User: A lysine on one strand of my target sits among aspartates from a nanobody. The target is Homologous-pairing protein 2 homolog, from Euteleostomi.

Target: NEEIASVILAYLNEKNRPYSAQDVFCNLQKQHGLGKTAVVKAMELLALEGKIKEKTYGKQKIYFADQVSPFTWNVALLCT

Starting nanobody: QVQLVESGGGVVQTGDSLMLSCTVSGHGFIIIDLGWFRQTPRKQREFVAAIDDDDGTPIYGNSVKGRFTVSRDNAKNMVYLRMNSLKPEDTAVYFCAVRAILIEGGHPGPIPVYWGQGTQVTVSS

The predicted pose of the binder on its target:
Amino acid sequence: NEEIASVILAYLNEKNRPYSAQDVFCNLQKQHGLGKTAVVKAMELLALEGKIKEKTYGKQKIYFADQVSPFTWNVALLCT
Amino acid sequence: QVQLVESGGGVVQTGDSLMLSCTVSGHGFIIIDLGWFRQTPRKQREFVAAIDDDDGTPIYGNSVKGRFTVSRDNAKNMVYLRMNSLKPEDTAVYFCAVRAILIEGGHPGPIPVYWGQGTQVTVSS
């Protein structure tokens, strides 16, 4: 469980873009032998702990690394 | 498509208050947070304030902390900047900005920043 959450967190931080839990599962399943239920549970836990953000679009949930700080806004400004 | 329209700028006196508004419209996106930036001649855009879309937690730049208040109206997709105790140093073009996830074909994309065209605030001594 900690190992699964750590892999997911590292993946989201590396990619630095949003994903559904299904997308994360599909992207990681072969490399790590992860089941979909374990991925969904880990992502929900990470979001509950405030380590990633969760947003709802229609009936699906979308997850991404937390980027709310003023530093994140300053970096986004430089990239525009 | 995301569209941002600022309003409320103008010329005021030192010590005055002014409130800026920004309307966010369009479809096919999820708002993450909304913010205000400002730009003076010969400087990069400066962060002023931001507000989280979910819980409404505000964040302020040090130069405006205690004088400016950011707020939002979820029902109208509007964000506001209330500027109190204005100083000549606050003179700038103020930009509304949104971090949003575009949804294309049912899939989330990257998280770009969208900008309004800006509104001028001028504070006379």

How do they meet?

Expert: That lysine is K55, numbering sequentially along each chain. The binder's CDR2 faces target K53 and K55, CDR3 covers P18, Y57, I62 and F64, and framework residues reach W73 and L77. All structures and binding effects here are computed estimates, untested by experiment.

User: The first mutant combines I31→L, D33→N and L34→P in CDR1 with D53→L in CDR2. I31's backbone and D53's charge engage target K55, while D33 hydrogen-bonds to target W73 and L34 grazes it. What is the predicted binding consequence?

Expert: None. N33 lies against target Q67, and the other new residues find no lasting partner. Binder R99 gains hydrogen bonds to target Q67 and T72, perhaps offsetting the losses. The starting design remains the parent.

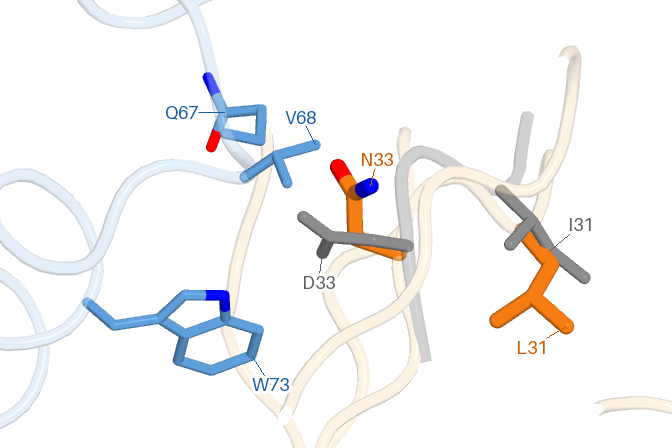
D33→N and I31→L near target Q67, V68 and W73, with old side chains gray, new ones orange and target residues blue. The close-ups each come from a single predicted structure, whose polar contacts are dashed; only those that persist from model to model count as bonds in the text.

User: In CDR3, R99 rests against target W73. How does R99→Q affect the modelled bound state?

Expert: It is destabilised, and the parent stays. No reliable pose emerges. Arginine's length and positive charge may matter here, since glutamine is shorter and neutral.

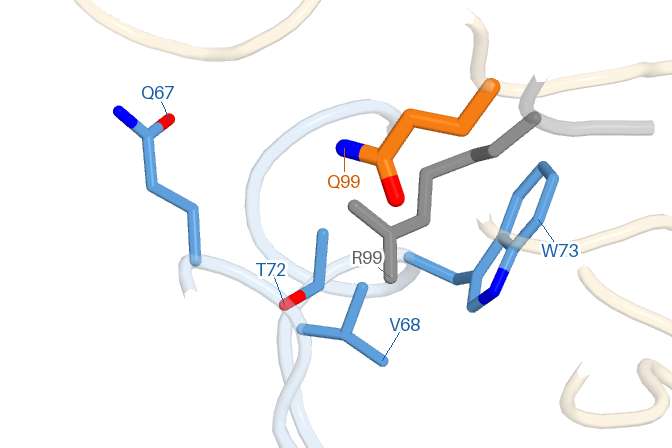
R99→Q with target Q67, V68, T72 and W73.

User: Take R99→N, I101→V, L102→D and I111→P, all in CDR3. R99 meets target W73, both isoleucines cover target P18 and F64, and L102 has no steady partner. Is this predicted to bind more weakly?

Expert: Yes, so it is set aside. Its placement is uncertain. Losing the arginine could suffice, though trimming both isoleucines may also uncover the hydrophobic patch.

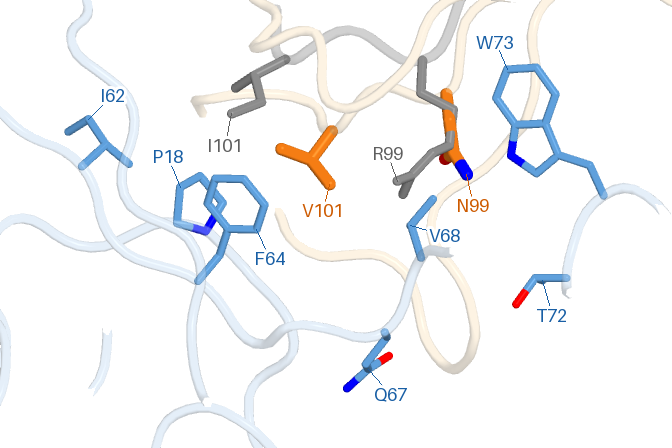
R99→N and I101→V with target P18, I62, F64 and W73.

User: G56 in CDR2 makes no lasting target contact. What is the predicted effect of G56→D?

Expert: None. The aspartate also stays clear, so its charge presumably has little to act on. The parent is unchanged.

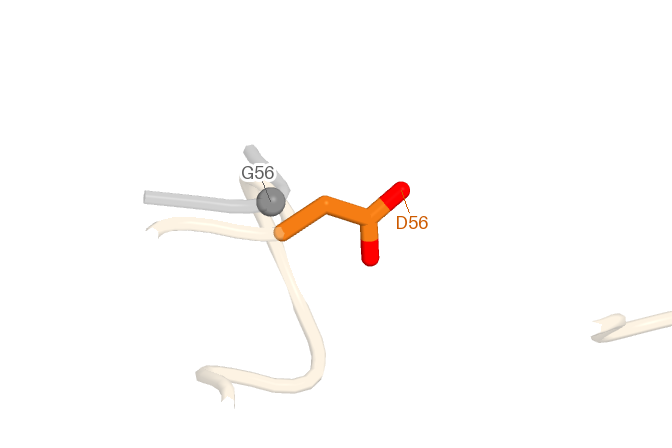
G56→D, with no target residue close enough to draw.

User: I103 in CDR3 leans on target Y57. How would you characterise the bound state with I103→M?

Expert: It is predicted to be stabilised, and this mutant becomes the parent. M103 keeps Y57 and reaches target I62, which binder I30 now touches too. The longer, flexible side chain probably fits between these hydrophobic strand residues better than branched isoleucine does.

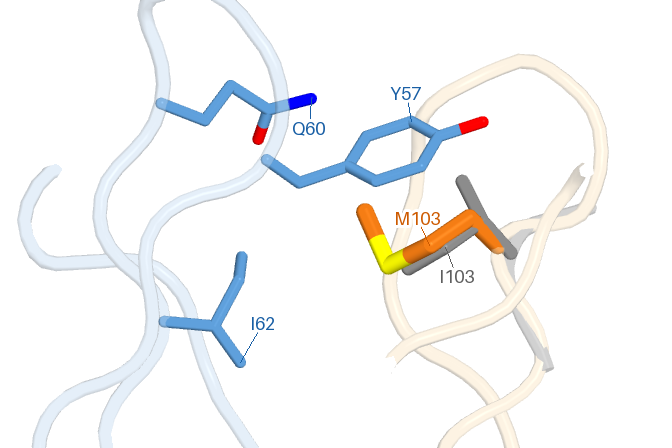
I103→M with target Y57, Q60 and I62.

User: Consider F29→L, D54→G, V98→T and I101→L. F29 brushes target Y57, D54 forms a salt bridge with K55, V98 skims W73, and I101 covers P18 and F64. Does predicted binding weaken?

Expert: Yes, greatly, and the parent stands. The model cannot place this mutant with confidence. Removing a salt bridge while reshaping a hydrophobic contact is a plausible cause, but no substitution is isolated.

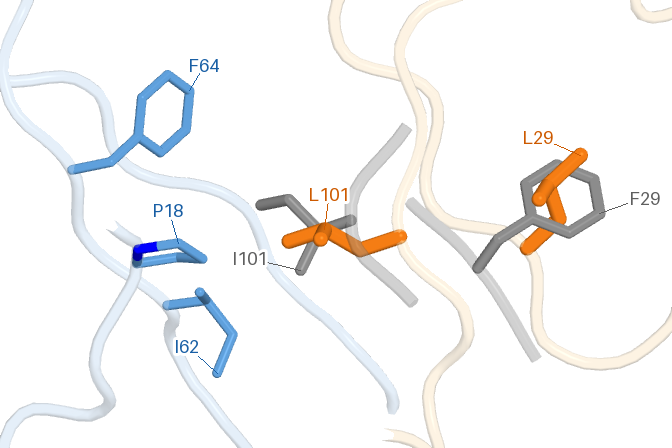
I101→L and F29→L laid onto the parent's pose, with target P18, I62 and F64.

User: T57 and P58 in CDR2 and P112 in CDR3 have no steady hold on the target. A verdict on the predicted consequence of T57→G, P58→T and P112→E?

Expert: Improvement. This is the new parent, although the new residues also stay off the target. Binder I111 picks up contact with target F64, while D52 loses its salt bridge to target K53. Removing prolines may let the loops settle differently, but the contacts do not explain the gain.

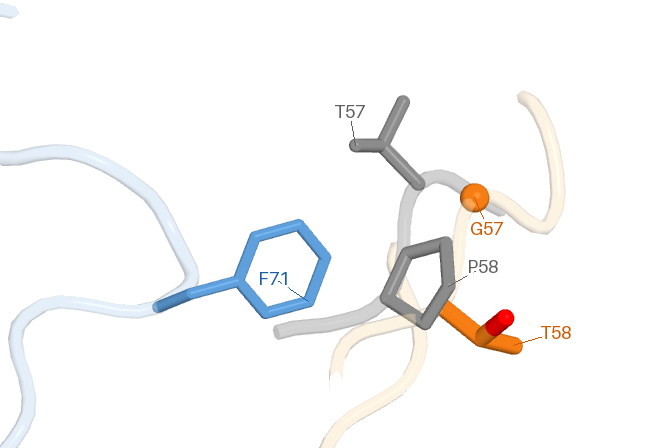
T57→G and P58→T near target F71.

User: The binder's new G57 has no target partner. What does G57→R do to the modelled bound state?

Expert: It is essentially unaltered, so glycine stays. R57 finds no partner either. Binder D52 regains target K53 and R45 touches target L77, without evident benefit.

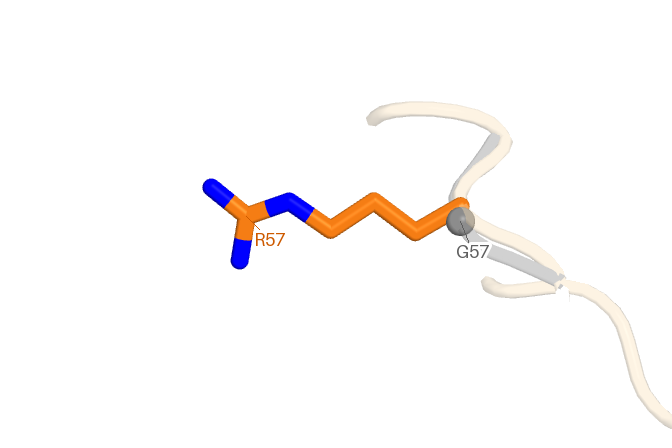
G57→R, with no target residue within drawing range.

User: What about A50→W and D52→L in CDR2, with M103→W? A50 sits against target F71, D52 grazes K53, and M103 spans Y57 and I62. Is a weaker binder expected?

Expert: Yes, much weaker, and the parent is kept. W50 and L52 make no stable contact. W103 trades target Y57 for Q60 while keeping I62, and binder G106 loses its backbone hydrogen bond to Q60. The tryptophans may be too bulky, though the leucine could also contribute.

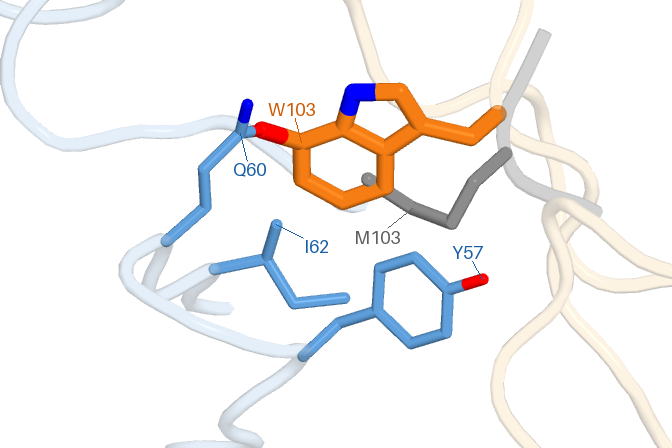
M103→W with target Y57, Q60 and I62.

User: A97, at the base of CDR3, touches target W73. What is predicted for A97→I?

Expert: Unchanged. I97 still meets W73, binder F47 adds target W73 and N74, and the D52 salt bridge returns. There seems to be room for a larger side chain but no reward for this one, so the parent stays.

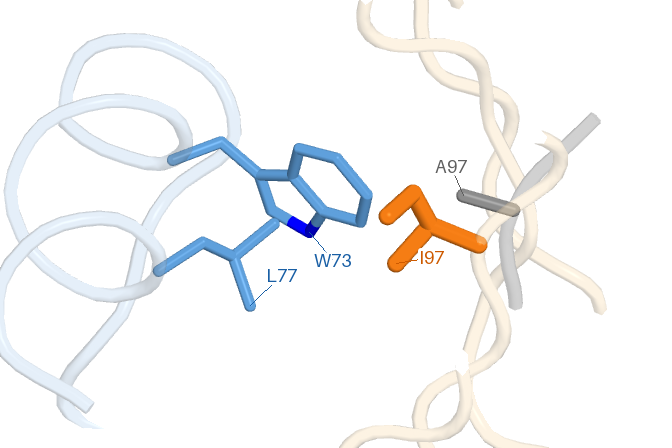
A97→I with target W73 and L77.

User: Now combine I31→T, M103→I and I111→P. I31's backbone bonds to target K55, M103 contacts Y57 and I62, and I111 covers P18 and F64. How does the predicted bound state fare?

Expert: It is strongly destabilised, with no dependable pose, and the mutant is dropped. Reverting position 103 presumably gives up the earlier gain, but the starting design docks with isoleucine there. Proline at 111 is a suspect, since both mutants carrying it lose their pose, though neither tests it alone.

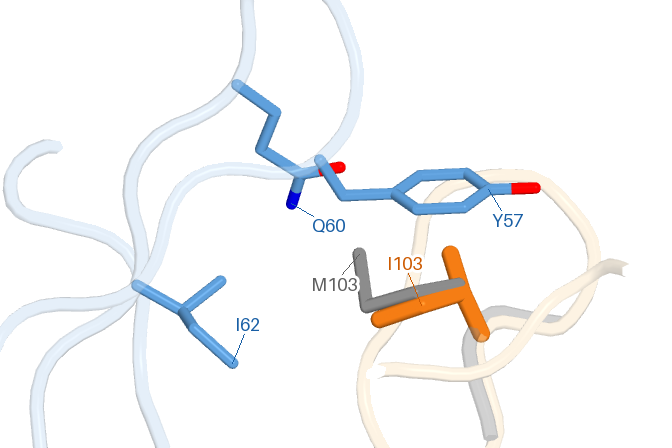
M103→I with target Y57, Q60 and I62.

User: D33 lies against target W73 in the parent. Does D33→I weaken predicted binding?

Expert: No, it is about the same, and aspartate stays. I33 touches target V68, S69, P70 and W73, while binder F47 gains N74 and V113 gains L77. The charge at 33 appears dispensable, yet wider hydrophobic contact brings no clear advantage.

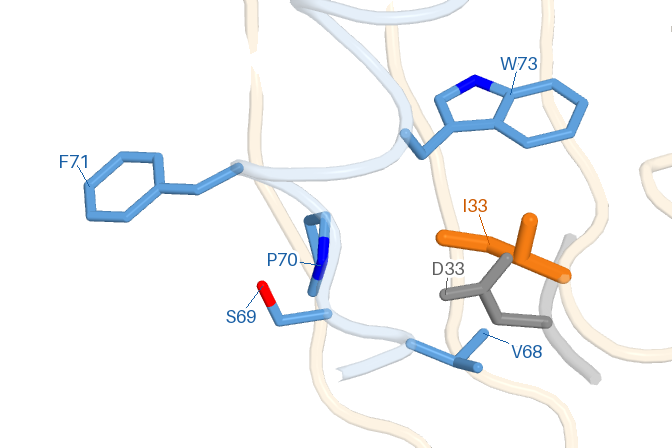
D33→I with target V68, S69, P70, F71 and W73.

User: Its neighbour L34 only skims target W73. What is the expected effect of L34→S?

Expert: None. Serine skims W73 too, suggesting this position contributes little directly. Binder R45, F47 and D52 gain contacts with target L77, W73 and K53 respectively, but the parent is retained.

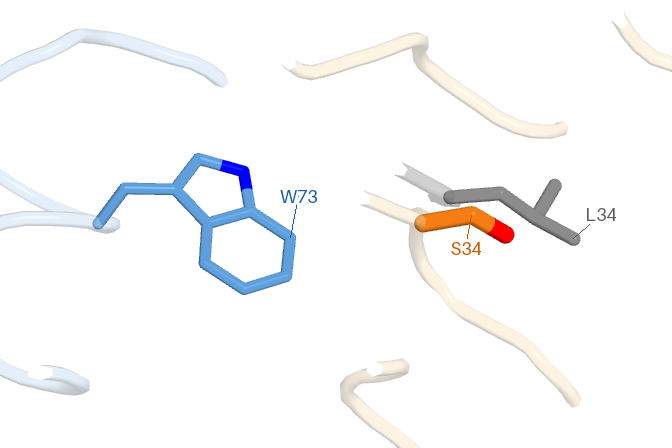
L34→S beside target W73.

User: Take I32→V in CDR1 with A97→F, G105→D and G109→R in CDR3. I32 touches target F64, A97 touches W73, G105 has no partner, and G109 brushes R17 and P18. How would you characterise the modelled bound state?

Expert: It is stabilised, making this mutant the parent. V32 keeps F64, R109 remains a glancing contact, and F97 and D105 have no steady partner. Binder R99 leaves W73, F37 gains target L78 and C79, and D33 comes near the like-charged target D66. The target's C-terminal stretch may be seated better, but no single substitution can take credit.

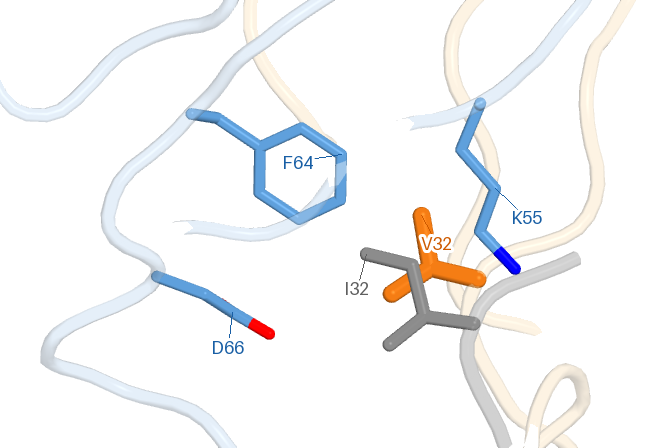
I32→V with target K55, F64 and D66.

User: Consider D52→H, D53→S, I59→Q and I111→V. The aspartates form salt bridges with target K53 and K55 respectively, D52 and I59 touch F71, I59 also meets P70, and I111 covers P18 and F64. Is predicted binding weaker?

Expert: Yes, by far, so the parent holds. The pose shifts: H52 loses contact, S53 only hydrogen-bonds to K55, Q59 grazes V68 and S69, and V111 keeps just P18. Target F71, V75 and C79 also lose contacts elsewhere. Giving up charge pairing and hydrophobic cover together probably accounts for it.

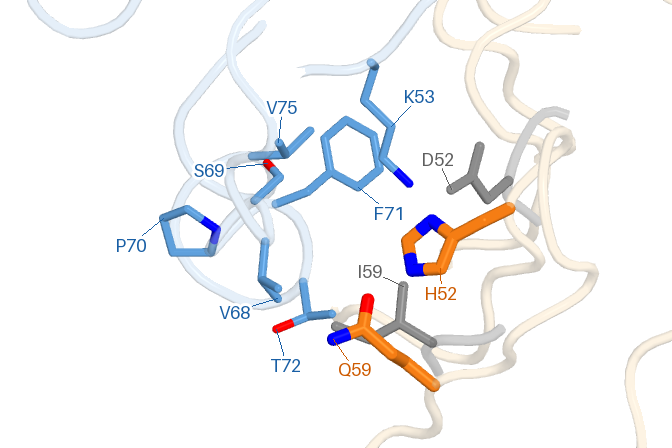
I59→Q and D52→H with target K53, V68, S69, P70 and F71.

User: I51 brushes target F71, D54 pairs with K55, and R109 skims R17 and P18. A verdict on the predicted result of I51→V, D54→Y and R109→A?

Expert: Decline. The parent stays. V51 loses contact, A109 still skims its neighbours, and Y54 only grazes target K53, E54 and K55. Binder D33 no longer crowds target D66, but that does not rescue it. The lost salt bridge is a likely cause, consistent with the D54→G mutant, though both carry other substitutions.

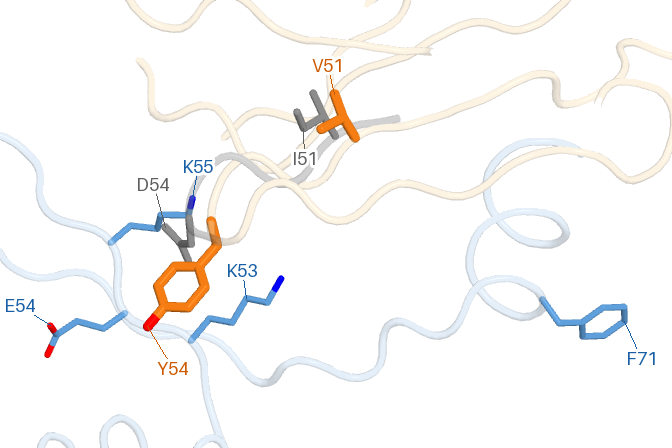
D54→Y and I51→V with target K53, E54, K55 and F71.

User: Which design comes out best overall?

Expert: The one carrying I32→V, T57→G, P58→T, A97→F, I103→M, G105→D, G109→R and P112→E. It is predicted to bind far better than the start, with moderate confidence in its interface.

Final nanobody: QVQLVESGGGVVQTGDSLMLSCTVSGHGFIIVDLGWFRQTPRKQREFVAAIDDDDGGTIYGNSVKGRFTVSRDNAKNMVYLRMNSLKPEDTAVYFCFVRAILMEDGHPRPIEVYWGQGTQVTVSS

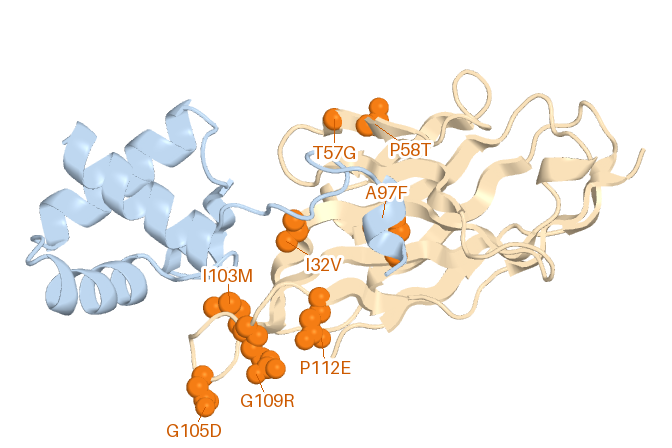
The whole final complex, with the target pale blue, the binder pale orange and side chains that differ from the start as orange spheres.

User: What does this target want from a binder?

Expert: The predictions favor hydrophobic cover over target P18, Y57, I62 and F64: isoleucines at binder positions 30, 101 and 111, valine at 32, and flexible methionine at 103. Binder G106 and P108 add backbone hydrogen bonds to target Q60 and R17.

They also favor acidic CDR2 residues facing target K53 and K55, particularly at 52 and 54, since one mutant tolerates losing D53. Arginine suits 99, where it ends up pairing with target D66 and hydrogen-bonding to S69. Binder A50 and I59 cover target P70 and F71, while framework F37 and F47 meet the C-terminal helix.

Avoid shorter, neutral residues at 99. Proline at 111, tryptophan at 50 or 103, and stripping CDR2's charge also look risky, though that evidence comes only from combined substitutions.